Client: What is the target, and where does the binder sit?

Consultant: It is a probable nicotinate-nucleotide adenylyltransferase from Oenococcus. The site spans several helices and neighboring loops, mixing charged, polar and aromatic side chains. Every structure and binding effect discussed here is predicted by computation, not measured.

Client: The target sequence is: MNLLTSLASTKTFVQPKAALDGQKEKHRIGIFGGTFNPIHNGQLIAAEQVCNQLGLDKIYFMPDAILFGGTHKNAVEPSARAEMIRLAIRGNSKFGIELTPIHDGGQQSTYNVLKKISSKHPENEYYLILGAHLIRQISSWDNVSALNKLVHLVAIEEPGVRRVSDFEAIWTYVNWLNISSSDIRSHLRTRQSVRYLIPDAVAAYIADIAEYGLYQGRFS

The starting 90-residue binder, which receives all the replacements, is: MDFIELGNLADKLSDRPEEDPSYTKKELTKDLKKAAKKAIKLYKSSDDPNAEAHLKDFIGVVAEIIGMLINMGKNTDGVQKILKKLQKLL

Predicted structure:
């Protein structure tokens, strides 16, 4: 499916309202949430293509800050996932990192995090980027109606997953790669190559931090 | 069952809610309890020098599931209890 076919079937897309209303155009900011353990090339490719198709000014990868019981576990785990993202996006001026969940200790829902971020940046218009499976489940999320008024929901099409949403969503098509962080972790556990699944800099970093727990023993 | 198979099971459980819209939180919690029982039994009976690292990896996956539930605004009490049981082994 190409972009023109998708846009023609659903709506006139993303026109700057500021130009129509005489208001200053807002910056179009994407938020790509996840655990990123690790971030992988499937996510990077999808983010790049969504950014281009929607004319986003920037996409921020937003790692969660999962800790065992909040503050008990070594904070290196969230910092390590953030560092892997930094290494993965290096050289791409359209990509950034949104650290609010890590700074807040990871106890806030996506809605509450986005409410906080958007209140600090009234100059921004936010696009929450989700896979098609999550969009199909979005009605089960707490505060979903308020979330949909706060941000534009962007669904990444996945092969074999139907376009179903109870809420207004922008559907995007990408060159879908069937890569998951769990497959990458399985390769690491069995000492199989992760080359071309993740950036080489990320793989090197994982090898360096193996002594910090989660990846310890996986490279030996 | 060995630790590699346990890790693969845990990773599949963490991914399944995204991949299968019909998979409920109740089913996830139930399946995770089963996996945790296997993890505990394996850890207690293992002489693998990497057993502690493998248990920490499994705990990491449980923590990822808690994060997913938090992001959705869901209650995490059932999975938090599983996490607490596992942490007592360390």
């Amino acid at each position: 499916m190409n972009l023109l076919t998708s846009l023609a079937s659903t709506k006139t897309f993303v026109q700057p309202k500021a130009a129509l209303d005489g208001q200053k155009e807002k910056h179009r900011i994407g938020i790509f949430g996840g655990t990123f353990n690790p971030i992988h090339n499937g996510q990077l490719i999808a983010a790049e293509q969504v950014c281009n198709q929607l004319g986003l000014d920037k996409i921020y990868f937003m790692p969660d800050a999962i800790l065992f019981g909040g503050t008990h576990k070594n904070a290196v785990e969230p910092s390590a996932r953030a560092e892997m993202i930094r290494l993965a996006i290096r050289g791409n001026s359209k990509f950034g990192i949104e650290l609010t969940p890590i700074h807040d200790g990871g106890q806030q829902s996506t809605y509450n995090v986005l409410k906080k971020i958007s209140s600090k940046h009234p100059e921004n218009e936010y696009y929450l980027i989700l896979g098609a499976h999550l969009i199909r489940q979005i009605s089960s999320w707490d505060n979903v109606s308020a979330l949909n008024k706060l941000v534009h929901l962007v669904a990444i099409e996945e092969p074999g997953v139907r376009r179903v949403s109870d809420f207004e969503a922008i559907w995007t098509y990408v060159n879908w790669l069937n890569i998951s962080s769990s497959d990458i972790r399985s390769h690491l556990r069995t000492r199989q190559s992760v080359r071309y699944l993740i950036p080489d800099a990320v793989a090197a970093y994982i090898a360096d931090i193996a002594e910090y727990g989660l990846y310890q023993g996986r490279f030996s | 069952m060995d630790f590699i198979e346990l890790g693969n099971l845990a990773d599949k459980l963490s991914d399944r809610p995204e991949e299968d819209p019909s998979y409920t939180k109740k089913e996830l919690t139930k399946d995770l309890k089963k996996a945790a029982k296997k993890a505990i039994k394996l850890y207690k009976s293992s002489d693998d020098p990497n057993a502690e690292a493998h248990l920490k990896d499994f705990i990491g996956v449980v923590a990822e599931i808690i994060g997913m539930l938090i992001n959705m605004g869901k209650n995490t009490d059932g999975v938090q209890k599983i996490l607490k049981k596992l942490q007592k082994l360390l």

The first mutant combines G67S in helix 3 and Q87E in helix 4. G67 grazes target I66, and Q87 grazes target F68.

Consultant: The calculation favors it, so it becomes the template, the best design so far. S67 hydrogen-bonds to target D64 and packs against target D64 and I66, while E87 rests on target T71. Both firm up marginal contacts, so either could be responsible.

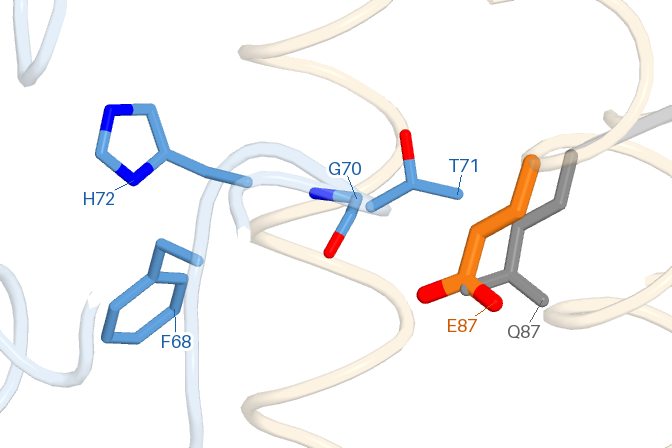
Q87E near target F68, T71 and H72, with the old side chain gray, the new one orange and target residues blue. These views use one predicted model apiece and draw its polar contacts as dashes; the description keeps to bonds found in a majority of the models.

Client: What about D11E in helix 1 with D20E in the following loop? D11 touches target S182 and salt-bridges to target R185 and R189; D20 skims target Q137.

Consultant: Predicted binding is about the same, and the template stays. E11 loses both salt bridges and E20 still only skims. The contacts don't explain why this costs so little.

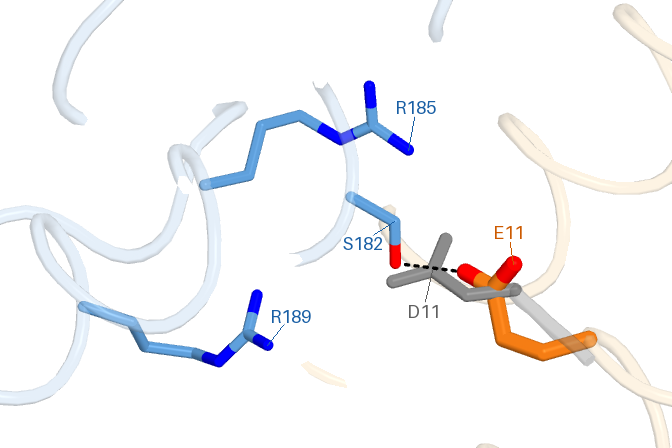
D11E beside target S182, R185 and R189.

Client: And I66L with I70L in helix 3? Binder I66 just reaches the target's own I66, and binder I70 lies against target Q107 and Q108.

Consultant: This pair is disfavored by the calculation. Both leucines pack against the same partners, but binder N8 loses its hydrogen bonds to target S186 and R189. Altered branching may subtly reseat the binder.

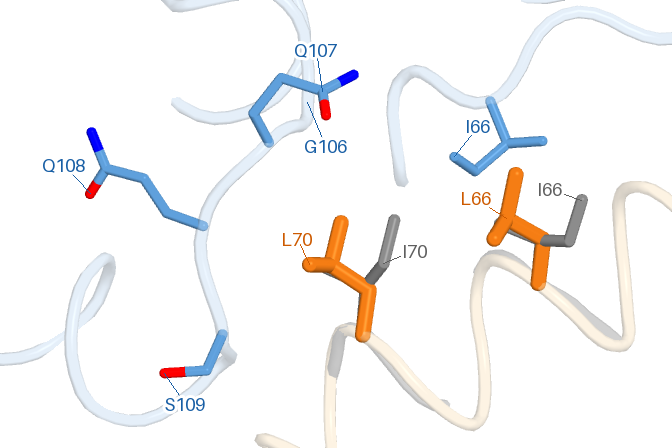
I66L and I70L near target I66, Q107 and Q108.

Client: Take G7A and P17Y in helix 1. G7 hardly meets target R189, and P17's backbone hydrogen-bonds to target Q137.

Consultant: Predicted binding is much stronger, making this the template. A7 and binder I4 pack against target R189. Y17 only brushes target Q137, whose backbone hydrogen bond passes to binder E18. Replacing glycine and proline may steady the helix, though their contributions can't be separated.

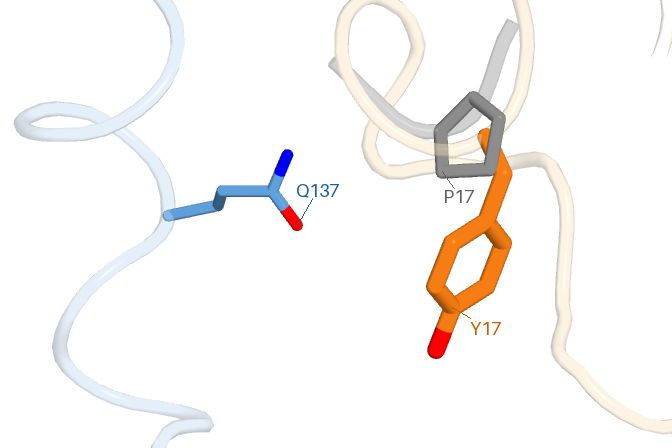
P17Y beside target Q137.

Client: How does A53Q fare? This helix 3 alanine lightly touches target G213, Q216 and G217.

Consultant: Predicted binding weakens. Glutamine gains no firm contact, and binder A63 and K74 lose packing on target F68 and S140, respectively. A longer polar side chain seems to earn nothing here.

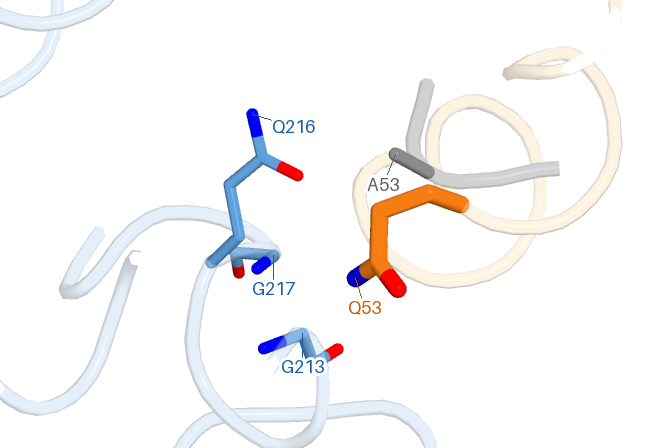
A53Q near target G213, Q216 and G217.

Client: Next is I4V in helix 1 with K56R in helix 3. I4 rests on target R189, and K56 on target H72.

Consultant: The calculation shows no real preference, so neither is kept. V4 retains its packing, and R56 adds hydrogen bonds to target H72 and the K73 backbone. Binder E87 leaves target G69, perhaps offsetting that.

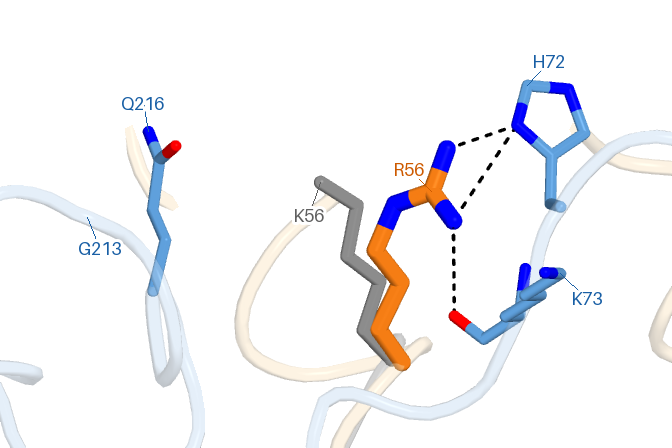
K56R beside target H72 and K73.

Client: Consider N8W and E19D in helix 1. N8 packs against target S186 and hydrogen-bonds to target R189; E19 grazes target H133, R136 and Q137.

Consultant: The calculation strongly disfavors them. The binder shifts, and although D19 salt-bridges to target R136, W8 merely brushes target D183. Binder I4, A7 and D11 lose their packing. Tryptophan may be too bulky for this seat, but it isn't tested alone.

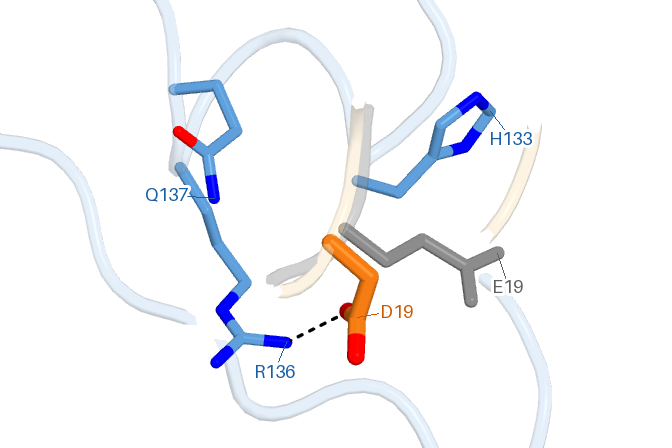
E19D near target H133, R136 and Q137, with the old binder laid onto the new pose.

Client: What of D57E and M72F in helix 3? D57 salt-bridges to target R189 and touches target L214. M72 lies against target W141 and shares a backbone hydrogen bond with target D142.

Consultant: Predicted binding is weaker. E57 keeps the bridge but leaves target L214, while F72 adds target L134. Binder K74 trades its packing and hydrogen bond at target S140 for a bond to that residue's backbone. The larger side chains may disturb the fit.

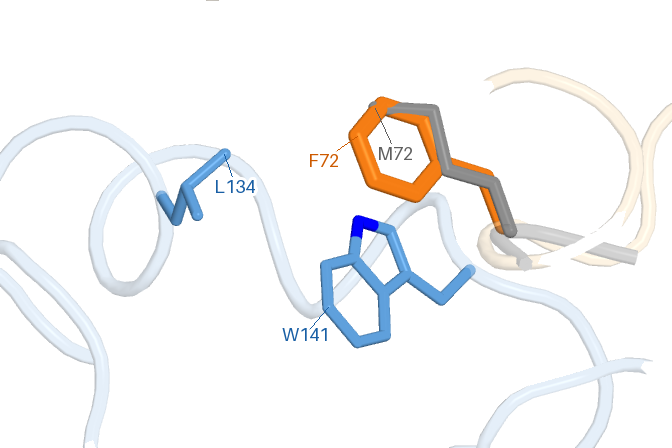
M72F beside target L134 and W141.

Client: And E19R alone, where the glutamate only grazes target H133, R136 and Q137?

Consultant: It is favored by the calculation and joins the template. R19 packs against target H133, makes a backbone hydrogen bond with target R136 and salt-bridges to target E158. Arginine's reach and positive charge probably suit that acidic partner.

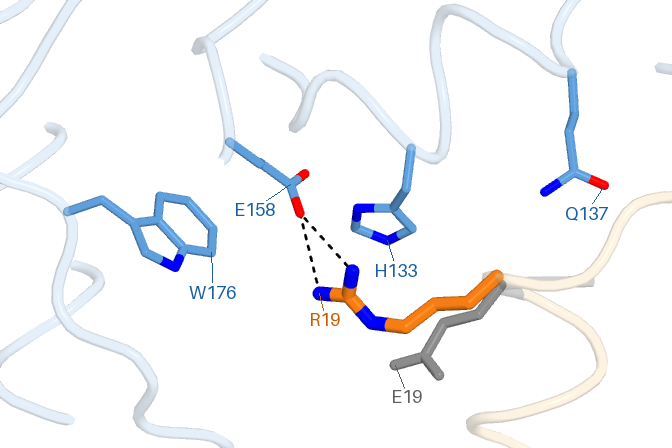
E19R among target H133, Q137, E158 and W176.

Client: Now N8D with D57E. N8 hydrogen-bonds to target S186 and R189, and D57 salt-bridges to the same arginine.

Consultant: Weaker binding is predicted. Both new acids bridge to target R189, but position 8 loses target S186. With binder D11 also there, the arginine may already have enough acidic partners.

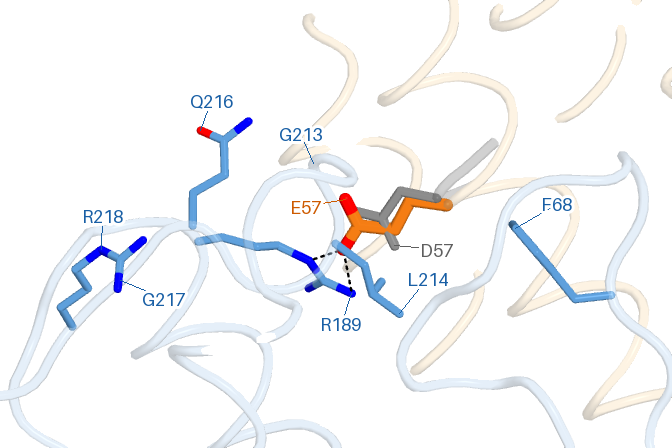
D57E near target R189, L214 and Q216.

Client: Suppose A7G comes with N8G. A7 packs against target R189, and N8 bonds to target S186 and R189.

Consultant: The calculation disfavors that. Both glycines scarcely reach target R189. Removing the side chains gives up packing and hydrogen bonds, and probably loosens helix 1.

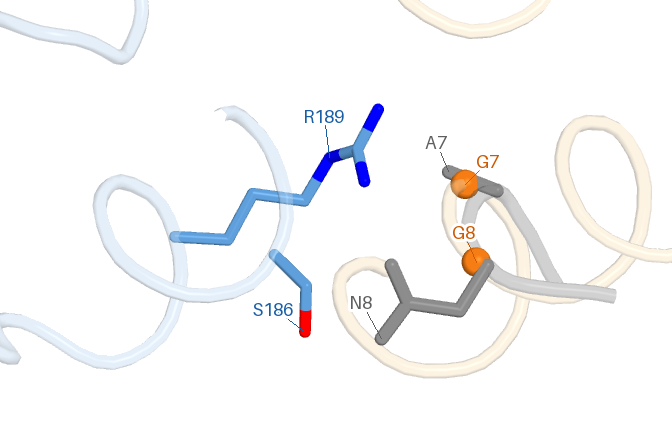
A7G and N8G beside target S186 and R189.

Client: What does G73N do? This loop glycine skims target S109 and D142.

Consultant: Predicted binding hardly moves, and the template stands. N73 hydrogen-bonds to the target S140 backbone and packs against target W141 and D142. Binder S67 loses target Q107 and binder P21 leaves target R136, which may cancel the gain.

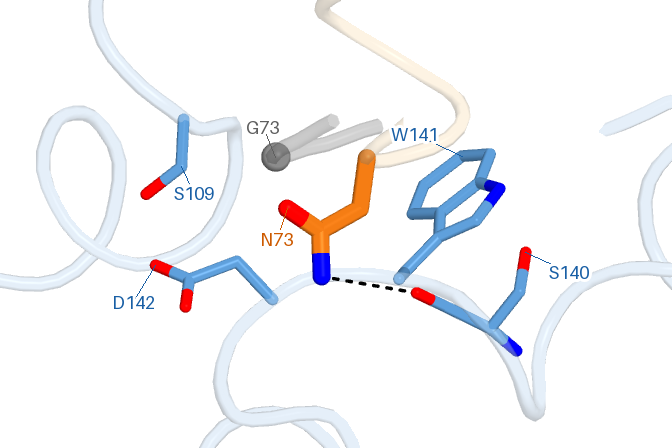
G73N near target S109, S140, W141 and D142.

Client: Then A7L with D15F in helix 1? A7 rests on target R189, and D15 hydrogen-bonds to target S182.

Consultant: Predicted binding is far weaker. L7 still packs against the arginine, but F15 finds no lasting partner, and binder S67 and N71 lose their bonds to target Q107. Added bulk along this helix may displace the binder.

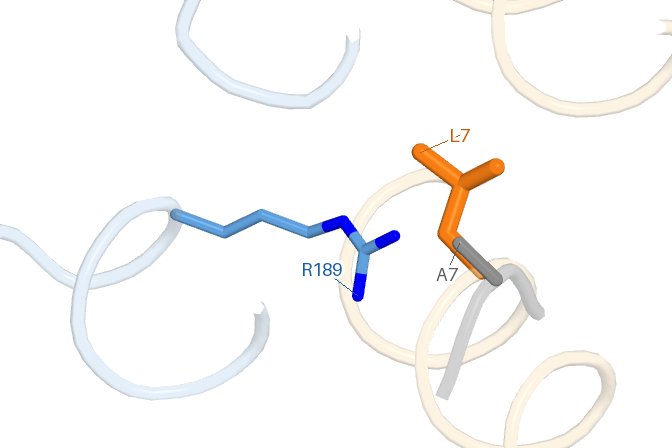
A7L beside target R189.

Client: How about N71Y, near the end of helix 3, with G73K? N71 hydrogen-bonds to target D64 and Q107 and, through backbone, to target T110. G73 skims target S109 and D142.

Consultant: They are heavily disfavored by the calculation. Y71 moves to target W141, abandoning those bonds, and binder M72 loses its packing there. K73 salt-bridges to target D142, but that probably can't replace the asparagine's network.

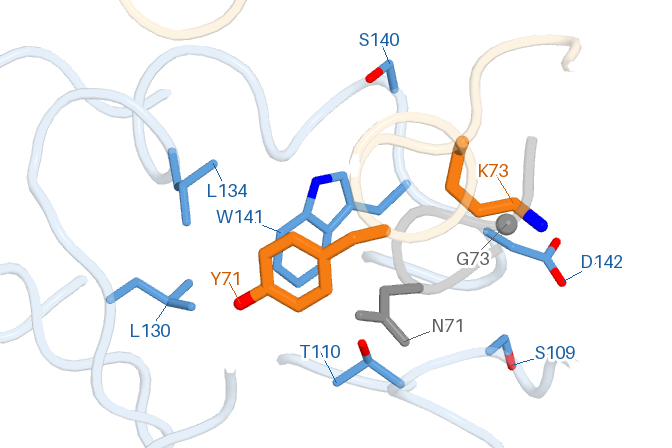
N71Y and G73K near target T110, S140, W141 and D142.

Client: E87K reverses a charge in helix 4, where E87 now hydrogen-bonds to target H72. What happens?

Consultant: The prediction is essentially level, so E87 stays. K87 instead packs against target F68 and bonds to its backbone. This loop seems to accommodate either charge.

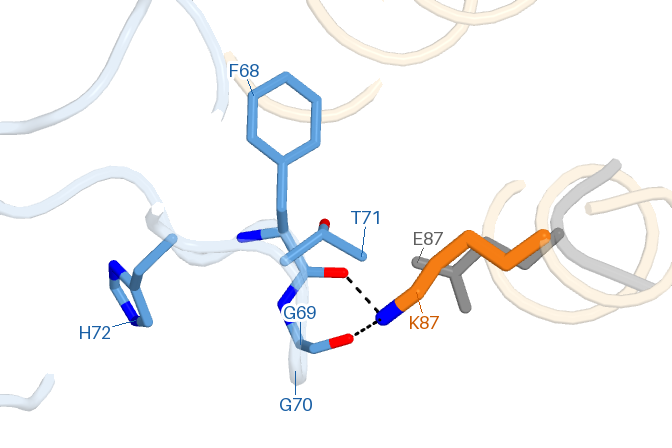
E87K near target F68, T71 and H72.

Client: What about E64T with M72W in helix 3? E64 touches target T35 and I66, hydrogen-bonds to target N37 and salt-bridges to target R185. M72 lies against target W141.

Consultant: Predicted binding is little changed, and neither is adopted. T64 keeps only target T35, while W72 adds target L134 and Q137. Broader packing may compensate for the lost polar bonds.

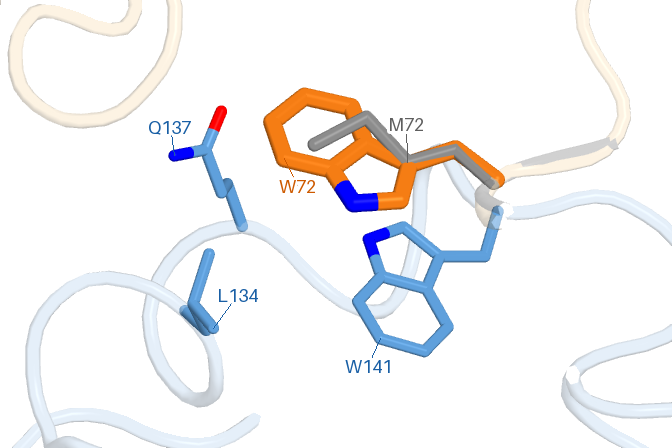
M72W among target L134, Q137 and W141.

Client: And I66M, with binder I66 now resting on target F68?

Consultant: The calculation treats the two about equally. Methionine packs against the same ring, apparently an equivalent hydrophobic contact, so isoleucine remains.

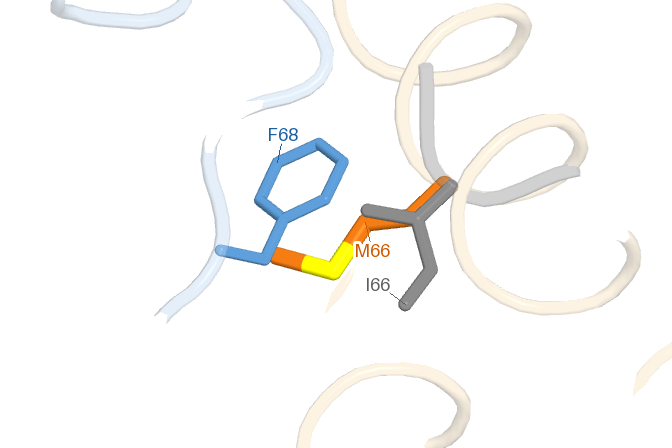
I66M beside target F68.

Client: Which design is best overall?

Consultant: The template carrying G7A, P17Y, E19R, G67S and Q87E. Its modelled interface is confident, and predicted binding is much stronger than at the start.

Its sequence is: MDFIELANLADKLSDRYERDPSYTKKELTKDLKKAAKKAIKLYKSSDDPNAEAHLKDFIGVVAEIISMLINMGKNTDGVQKILKKLEKLL

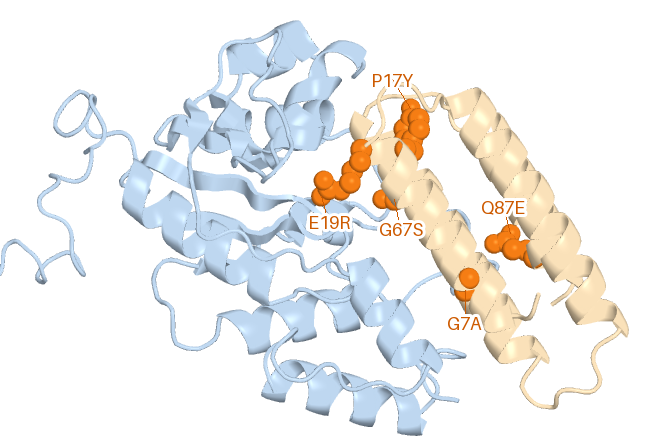
The final complex, target pale blue and binder pale orange, with side chains that differ from the start as orange spheres.

Client: So what does this target want from a binder?

Consultant: The predictions favor a helix 1 with compact side chains facing target S182, S186 and R189: alanine at binder position 7, asparagine at 8 and aspartate at 15. Binder R19, reaching target E158, is the one gain traced to a single replacement.

In helix 3, they favor small polar residues, binder S67 and N71, bonding to target D64 and Q107, with N71 also holding target T110. Hydrophobic side chains at binder positions 66 and 72 cover target F68 and W141. Binder D57 and E64 pair with target R189 and R185, while position 87 tolerates either charge.

They disfavor glutamine at binder position 53 and, judging from paired replacements, bulk at 7, 8, 15 and 71, glycines at 7 and 8, leucines at 66 and 70, and glutamate at 57. A new salt bridge is no guarantee of stronger predicted binding when existing contacts are lost.